Computed refinement of a 92-residue minibinder against a histidine kinase domain protein from Cesiribacter andamanensis

The target was the signal transduction histidine kinase internal region domain-containing protein from Cesiribacter andamanensis, possibly represented here by a single domain. Structures and binding effects alike were computed from modelled complexes, and nothing was measured.

Target sequence: MYRYLLQSNDKVLIPLWRELEFIEAYMFLLKTRFEGGLFLETAIDQGLQEHVLPPLTLQLLVENAVKHNMISESMPLTIRIYTSSQDQLVVSNNLQKRKNTVPSSKMGLVNIAAKYQLLQQADIQISESSTHFQVHVPLIPHKQHERIDR

Starting design: MSEKEEFVRLLRELFSPDSDVFELFRKFYEAVEKLRERGGSDYEDASKIIKLLLEGFKKVQKQSKAKGRPLTKEELRKIARAVLEKVDELNQ

The starting minibinder was modelled with its helices against two target helical stretches, one running from about R18 to R33 and the other from Q59 to K67. In the binder's first helix, F15 lay against target residues F28, L29 and T32, while L14 touched L29. Its second helix supplied most of the remaining contacts: F22 reached Y26, L30, E63, V66 and K67, F25 met Y26, L29 and Q59, and Y29 sat among L5, F22 and L56. Two charged pairs, binder R26 with target E63 and binder R36 with target E21, framed this greasy centre, although R36 also lay near the like-charged R18. From the third helix, L53 and F57 covered A25, M27 and F28, and from the fourth, I79 and V83 touched F28.

The first mutant, G56L/K73F, changed two binder positions in helices 3 and 4. G56 had only grazed target F28, and K73 had rested against target E35. The mutant was predicted to bind about as well as the starting design, which remained the working design. Neither new side chain held a steady target contact. F15 lost L29 and T32, while V21 gained L29, so small shifts elsewhere may have offset one another.

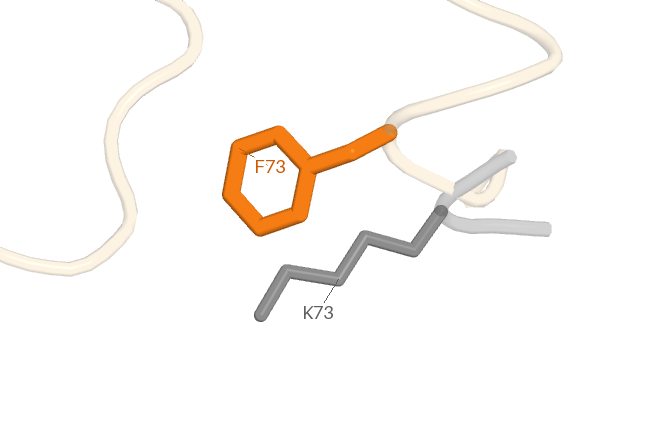
Close-up of K73F, with the old side chain in gray and the new one in orange, the old binder laid onto the new pose, and no target residue close enough to be drawn. The close-ups each come from a single predicted structure, whose polar contacts are dashed; only those that persist from model to model count as bonds in the text.

The mutant F25V/K34M altered two positions in binder helix 2. F25 had lain against target Y26, L29 and Q59, whereas K34 had no steady target contact. The predicted effect was negative, and the working design was kept. The model gave no placement reliable enough to describe new contacts, so the cause stayed open.

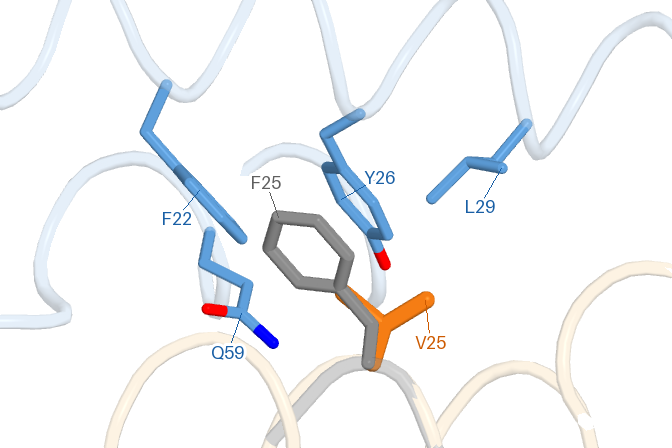
Close-up of F25V, with target residues F22, Y26, L29 and Q59 drawn.

The mutation F15D replaced the helix 1 phenylalanine that covered target F28, L29 and T32. It was predicted to impair binding severely, and F15 was retained. No trustworthy arrangement emerged for D15. The likely reason is that a small, negatively charged side chain is a poor substitute for an aromatic ring beside F28 and L29.

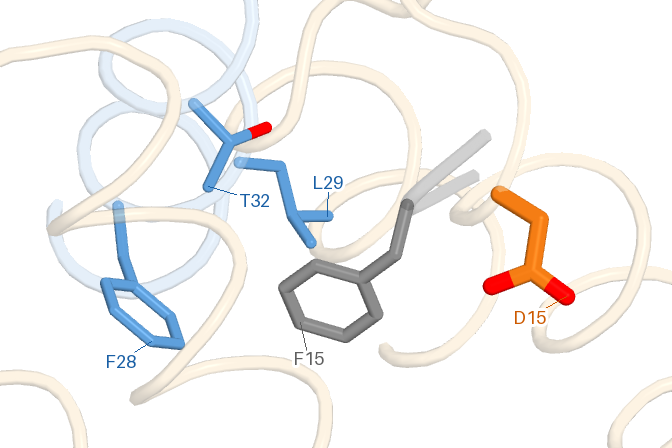
Close-up of F15D, laid onto the earlier design's pose, with target residues F28, L29 and T32 drawn.

In the mutant F15Q/Y29I/I79M, three contacting binder residues changed together. F15 had touched target F28, L29 and T32; Y29 had touched L5, F22 and L56; and I79 had touched F28. The mutant was predicted to bind worse, so none of the mutations was carried forward. Its modelled interface was too uncertain to read for new contacts. Placing polar glutamine against F28 and L29 may have contributed, but the three effects were not separated.

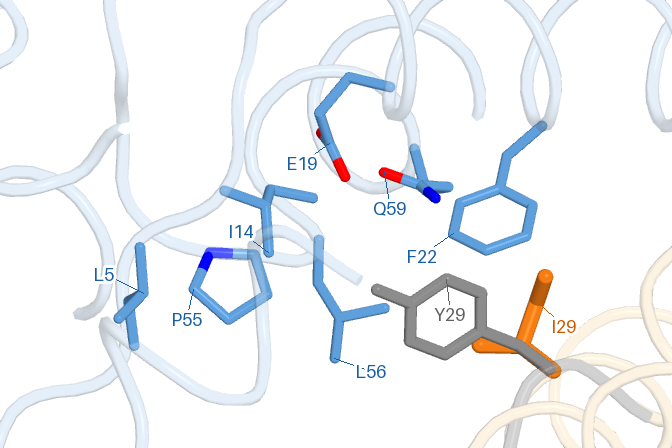
Close-up of Y29I, with target residues L5, I14, E19, F22, P55, L56 and Q59 drawn.

The mutation K4L lay near the start of binder helix 1, where K4 had no steady contact with the target. Its predicted effect was negligible, and the working design stayed unchanged. L4 made no steady contact either, which fits a position outside the interface. Elsewhere, the model lost the R36 salt bridge with target E21 and the contacts of I50 with E21 and F22, without a clear change in predicted binding.

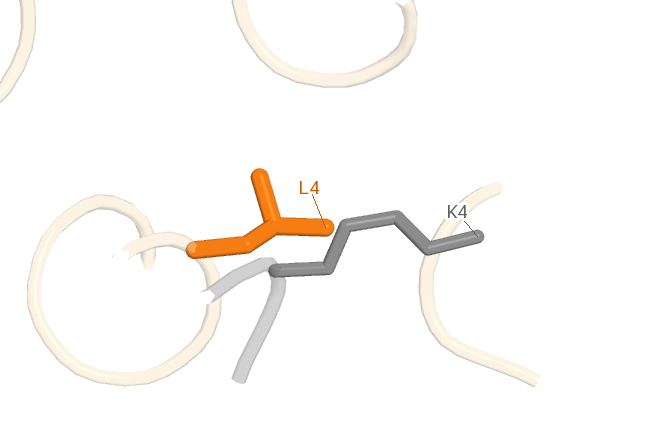
Close-up of K4L, with no target residue close enough to be drawn.

The mutation Y29R changed a central position in binder helix 2, where Y29 had rested on target L5, F22 and L56. It was predicted to improve binding, and R29 entered the working design. The arginine kept F22 and L56, formed a salt bridge with target E19 and hydrogen-bonded to Q59. The gain probably came from pairing a positive charge with E19 while the long side chain still covered its nonpolar neighbours. The R36 salt bridge with E21 was absent from this model, while K73 now paired with E35.

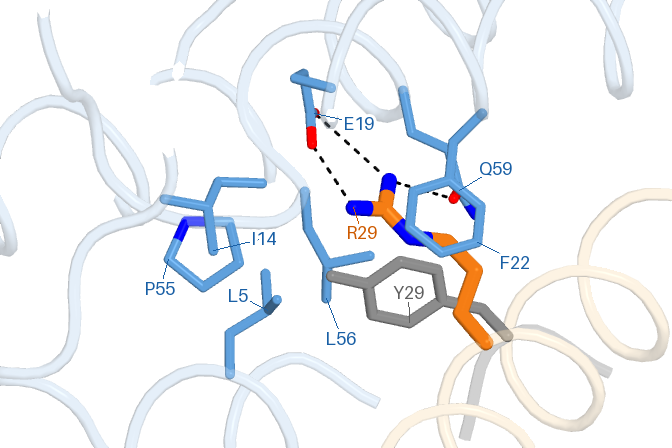
Close-up of Y29R, with target residues L5, I14, E19, F22, P55, L56 and Q59 drawn.

The mutant L53K/I79E introduced charge at two nonpolar binder positions. L53, in helix 3, had leaned on target A25, and I79, in helix 4, on F28. The mutant was predicted to bind far worse, leaving the working design as it was. Neither K53 nor E79 held a steady contact, and V60 also lost F28. Charged side chains probably suited this nonpolar surface badly, though the pair does not show which mutation cost more.

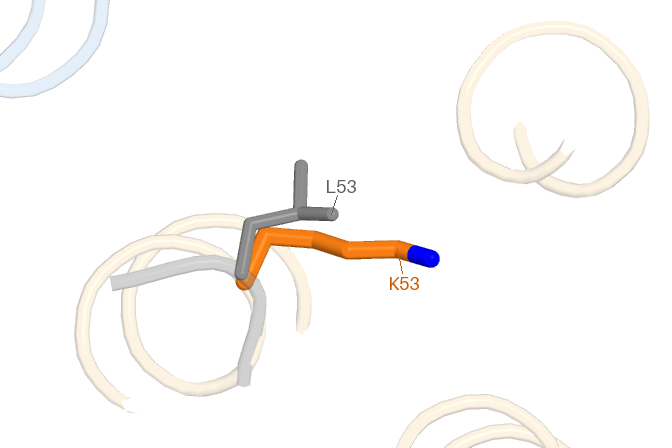
Close-up of L53K, with the old binder laid onto the new pose and no target residue close enough to be drawn.

The mutant D20W/L53Y combined a loop mutation with another at position 53. D20 had made no steady target contact, while L53 again started from its contact with target A25. Binding was predicted to suffer heavily, and both original residues were retained. The new interface was not modelled reliably. Extra bulk at one or both positions may have been hard to accommodate, but the contacts cannot confirm this.

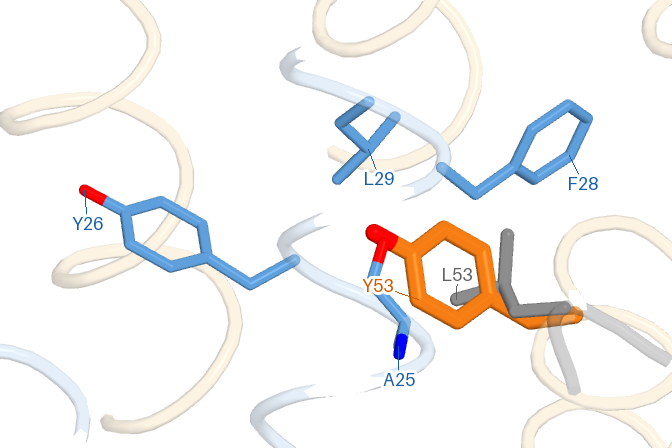
Close-up of L53Y, laid onto the earlier design's pose, with target residues A25, Y26, F28 and L29 drawn.

The mutation R29V revisited binder position 29, where arginine now paired with target E19, hydrogen-bonded to Q59 and lay against F22 and L56. The mutant was predicted to bind worse than the working design, which kept R29. V29 touched only L56. The short, uncharged side chain probably lost too much, giving up E19, Q59 and F22 together.

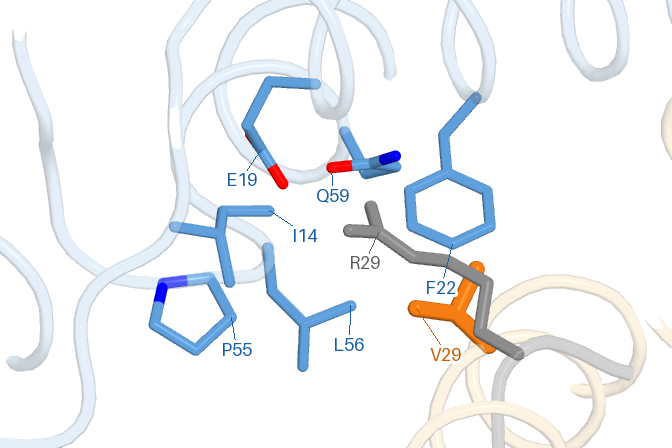
Close-up of R29V, with target residues I14, E19, F22, P55, L56 and Q59 drawn.

The mutation R29Q tested a polar but neutral residue at the same binder position, again replacing the contacts with target E19, Q59, F22 and L56. Its predicted effect was also negative, and R29 remained. Q29 still lay against F22, L56 and Q59 but no longer paired with E19. The missing positive charge is the likeliest reason, although the salt bridge between binder K73 and target E35 disappeared as well.

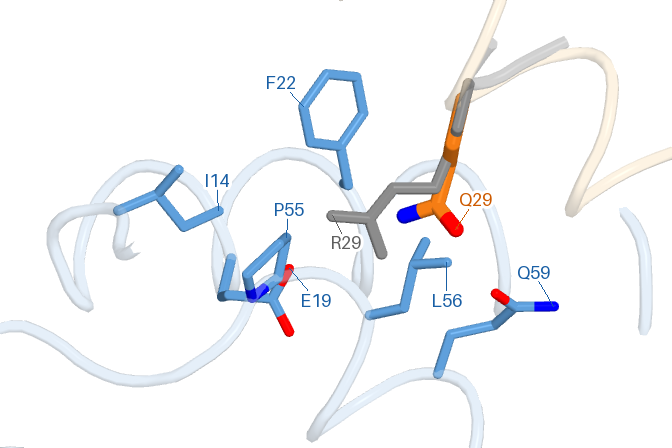
Close-up of R29Q, with target residues I14, E19, F22, P55, L56 and Q59 drawn.

The mutant L14I/F57Y made two conservative changes. In helix 1, L14 had touched target L29, with its backbone hydrogen-bonded to R33; in helix 3, F57 had covered E24, M27, F28 and K31. The mutant was predicted to bind better, and both mutations joined the working design. I14 and Y57 kept exactly the same listed contacts, so these do not explain the gain or show which mutation supplied it. Tyrosine does retain the aromatic ring while adding a polar group near charged E24 and K31.

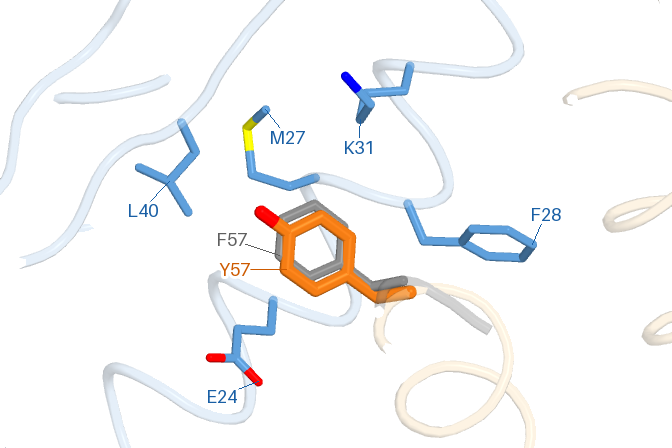
Close-up of F57Y, with target residues E24, M27, F28, K31 and L40 drawn.

The mutation G56L returned to binder helix 3, this time alone, with G56 still just brushing target F28. It was predicted to impair binding greatly, and glycine was kept. L56 did gain a fuller contact with F28, but V83 lost its own, and P70 moved from F39 to G36. The larger side chain may have disturbed the surrounding fit, so the added local contact did not bring a predicted benefit.

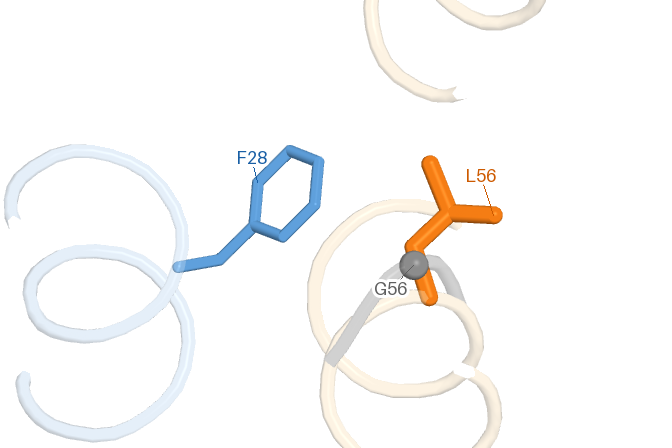
Close-up of G56L, with target residue F28 drawn.

The mutant V32L/E37A changed two positions in binder helix 2. V32 had touched target F22, and E37 had no steady target contact. The mutant was predicted to bind worse, so neither mutation was adopted. L32 lost F22, A37 remained without a steady contact, and R29 lost its salt bridge with E19. That lost charge pairing probably mattered, although the model does not reveal which mutation caused it.

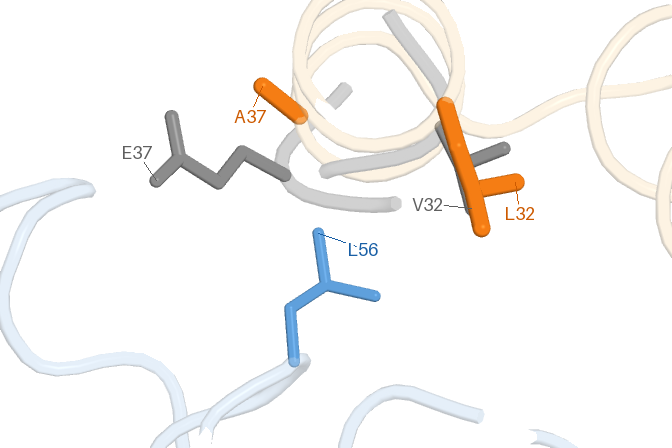
Close-up of V32L and E37A, with the old binder laid onto the new pose and target residue L56 drawn.

The mutant F25G/S47N joined a helix 2 mutation to one in helix 3. F25 had lain against target F22, Y26, L29 and Q59, while S47 had no steady contact. The predicted effect was positive, and G25 and N47 became part of the working design. G25 retained only a backbone hydrogen bond to Q59, and N47 grazed R18. Nearby, F28 of the binder gained target F22, and R29 gained packing against Q59. The contacts do not settle why losing a large aromatic residue should help, and the two mutations were not tested apart.

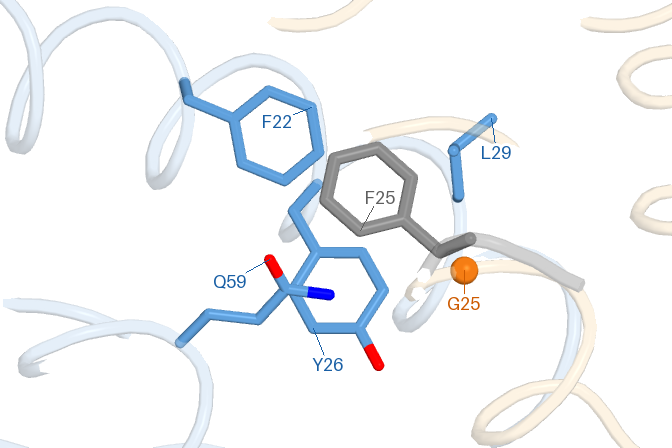
Close-up of F25G, with target residues F22, Y26, L29 and Q59 drawn.

The mutation S19G changed a loop residue whose backbone and side chain both hydrogen-bonded to target R33. The mutant was predicted to bind about equally well, and S19 stayed in the working design. G19 kept the backbone hydrogen bond, and the backbone of D18 gained another to R33. These backbone contacts may have compensated for the missing serine side chain.

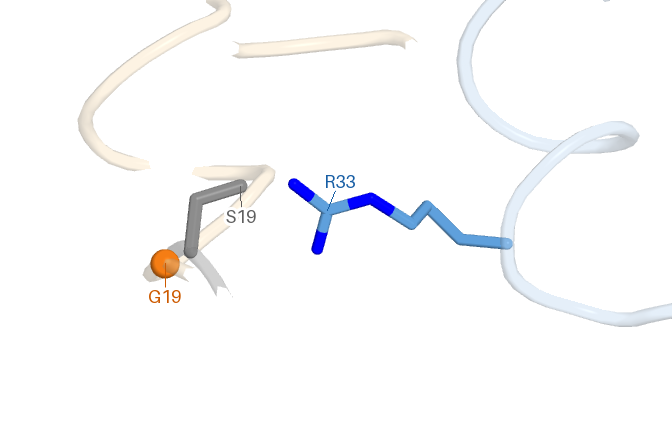
Close-up of S19G, with target residue R33 drawn.

The mutant R36L/L54V/Q61N changed one residue in helix 2 and two in helix 3. R36 had formed a salt bridge with target E21 but also lay against like-charged R18; L54 had touched E24 and A25; and Q61 had no steady contact. The mutant was predicted to improve binding, and all three mutations were carried forward. L36 lay against R18 and F22, V54 kept E24 and A25, and N61 skimmed K31. Removing a positive charge beside R18 may have helped, but the contribution of each mutation remains unknown. N47 also gained a hydrogen bond to R18.

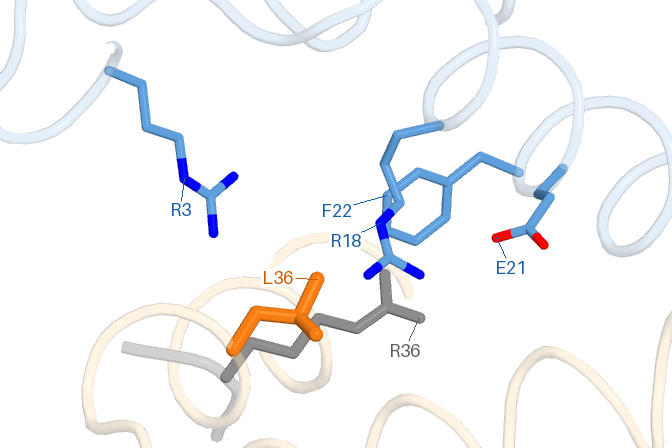
Close-up of R36L, with target residues R3, R18, E21 and F22 drawn.

The mutant L36F/K51S/Y57W changed three binder contacts. L36 had touched target R18 and F22, K51 had formed a salt bridge with E21, and Y57 had covered E24, M27, F28 and K31. It was predicted to bind worse, and the working design was left intact. F36 merely brushed R3, and S51 had no steady contact, while W57 kept its predecessor's contacts and added L40. Loss of the K51 charge pairing is one plausible cause, but the mutations were not isolated.

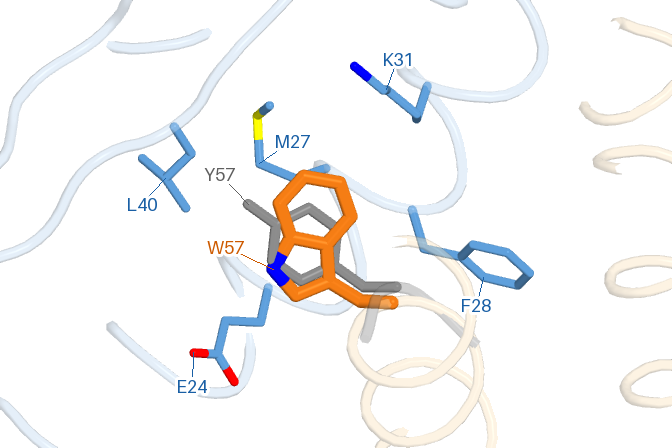
Close-up of Y57W, with target residues E24, M27, F28, K31 and L40 drawn.

The mutant R26K/E37F/Y57N combined two helix 2 mutations with one in helix 3. R26 had paired with target E63 while sitting near like-charged K67, E37 had no steady contact, and Y57 had covered E24, M27, F28 and K31. The predicted effect was negative, and all three original residues stayed. K26 only skimmed E63, while F37 gained V12 and P55. N57 hydrogen-bonded to E24 and K31 and still touched M27 and F28. Losing the R26 salt bridge and the aromatic ring at 57 may both have weakened the modelled interface, but their shares cannot be separated.

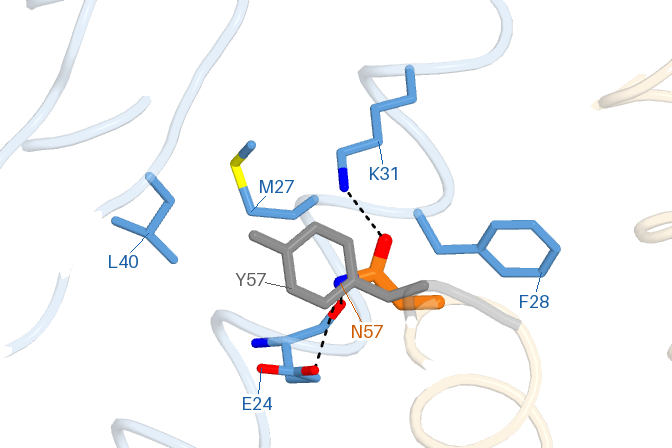
Close-up of Y57N, with target residues E24, M27, F28, K31 and L40 drawn.

The best design overall was therefore the one carrying L14I, F25G, Y29R, R36L, S47N, L54V, F57Y and Q61N. It was predicted to bind far better than the starting design, and its interface was modelled with confidence.

Final design: MSEKEEFVRLLREIFSPDSDVFELGRKFREAVEKLLERGGSDYEDANKIIKLLVEGYKKVNKQSKAKGRPLTKEELRKIARAVLEKVDELNQ

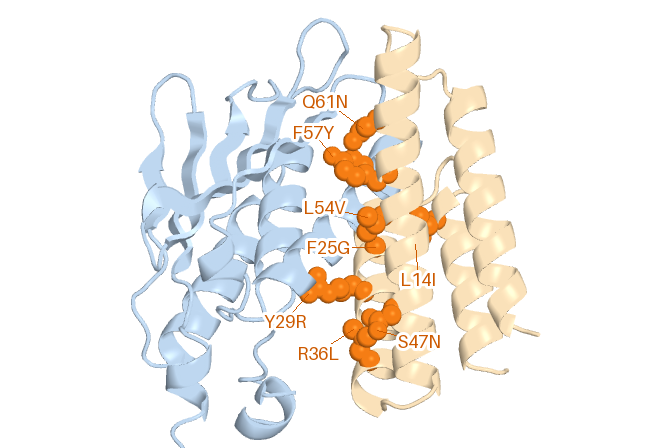
The whole final complex, with the target in pale blue, the binder in pale orange, and the side chains that differ from the start shown as orange spheres.

The predictions favor a binder that covers the target's nonpolar helix surface and places charge only where a partner is available. Binder position 29 gave the clearest lesson. Arginine was favored over tyrosine, valine and glutamine in single changes, consistent with a need for both positive charge near target E19 and enough length to reach F22, L56 and Q59. At position 15, the predictions favor keeping phenylalanine against F28, L29 and T32; aspartate alone was strongly disfavored, and glutamine appeared in a mutant that also fared worse.

Leucine at 53 and isoleucine at 79 appear to suit the nonpolar patch around A25 and F28, although their replacements were tested only in combinations. An aromatic residue seems suitable at 57, with tyrosine present in the best design, but neither its advantage over phenylalanine nor the cost of tryptophan or asparagine was isolated. Leucine at 36 is favored with similar caution: it met R18 and F22 without adding another positive charge. Keeping R26 opposite E63 and K51 opposite E21 is also reasonable, though neither was tested alone.

Glycine is the safer choice at 56, since leucine brought no predicted gain in one combination and a large loss by itself. Position 25 remains unresolved: glycine accompanied an improvement and valine a decline, each alongside another mutation. Position 19 tolerated the loss of its side chain, probably because backbone contacts with R33 remained, and position 4 appeared to lie outside the interface. Overall, the predictions advise against putting unpaired charge on the nonpolar patch, giving up the charge pairing at E19, or assuming that a larger side chain or an extra contact must improve binding.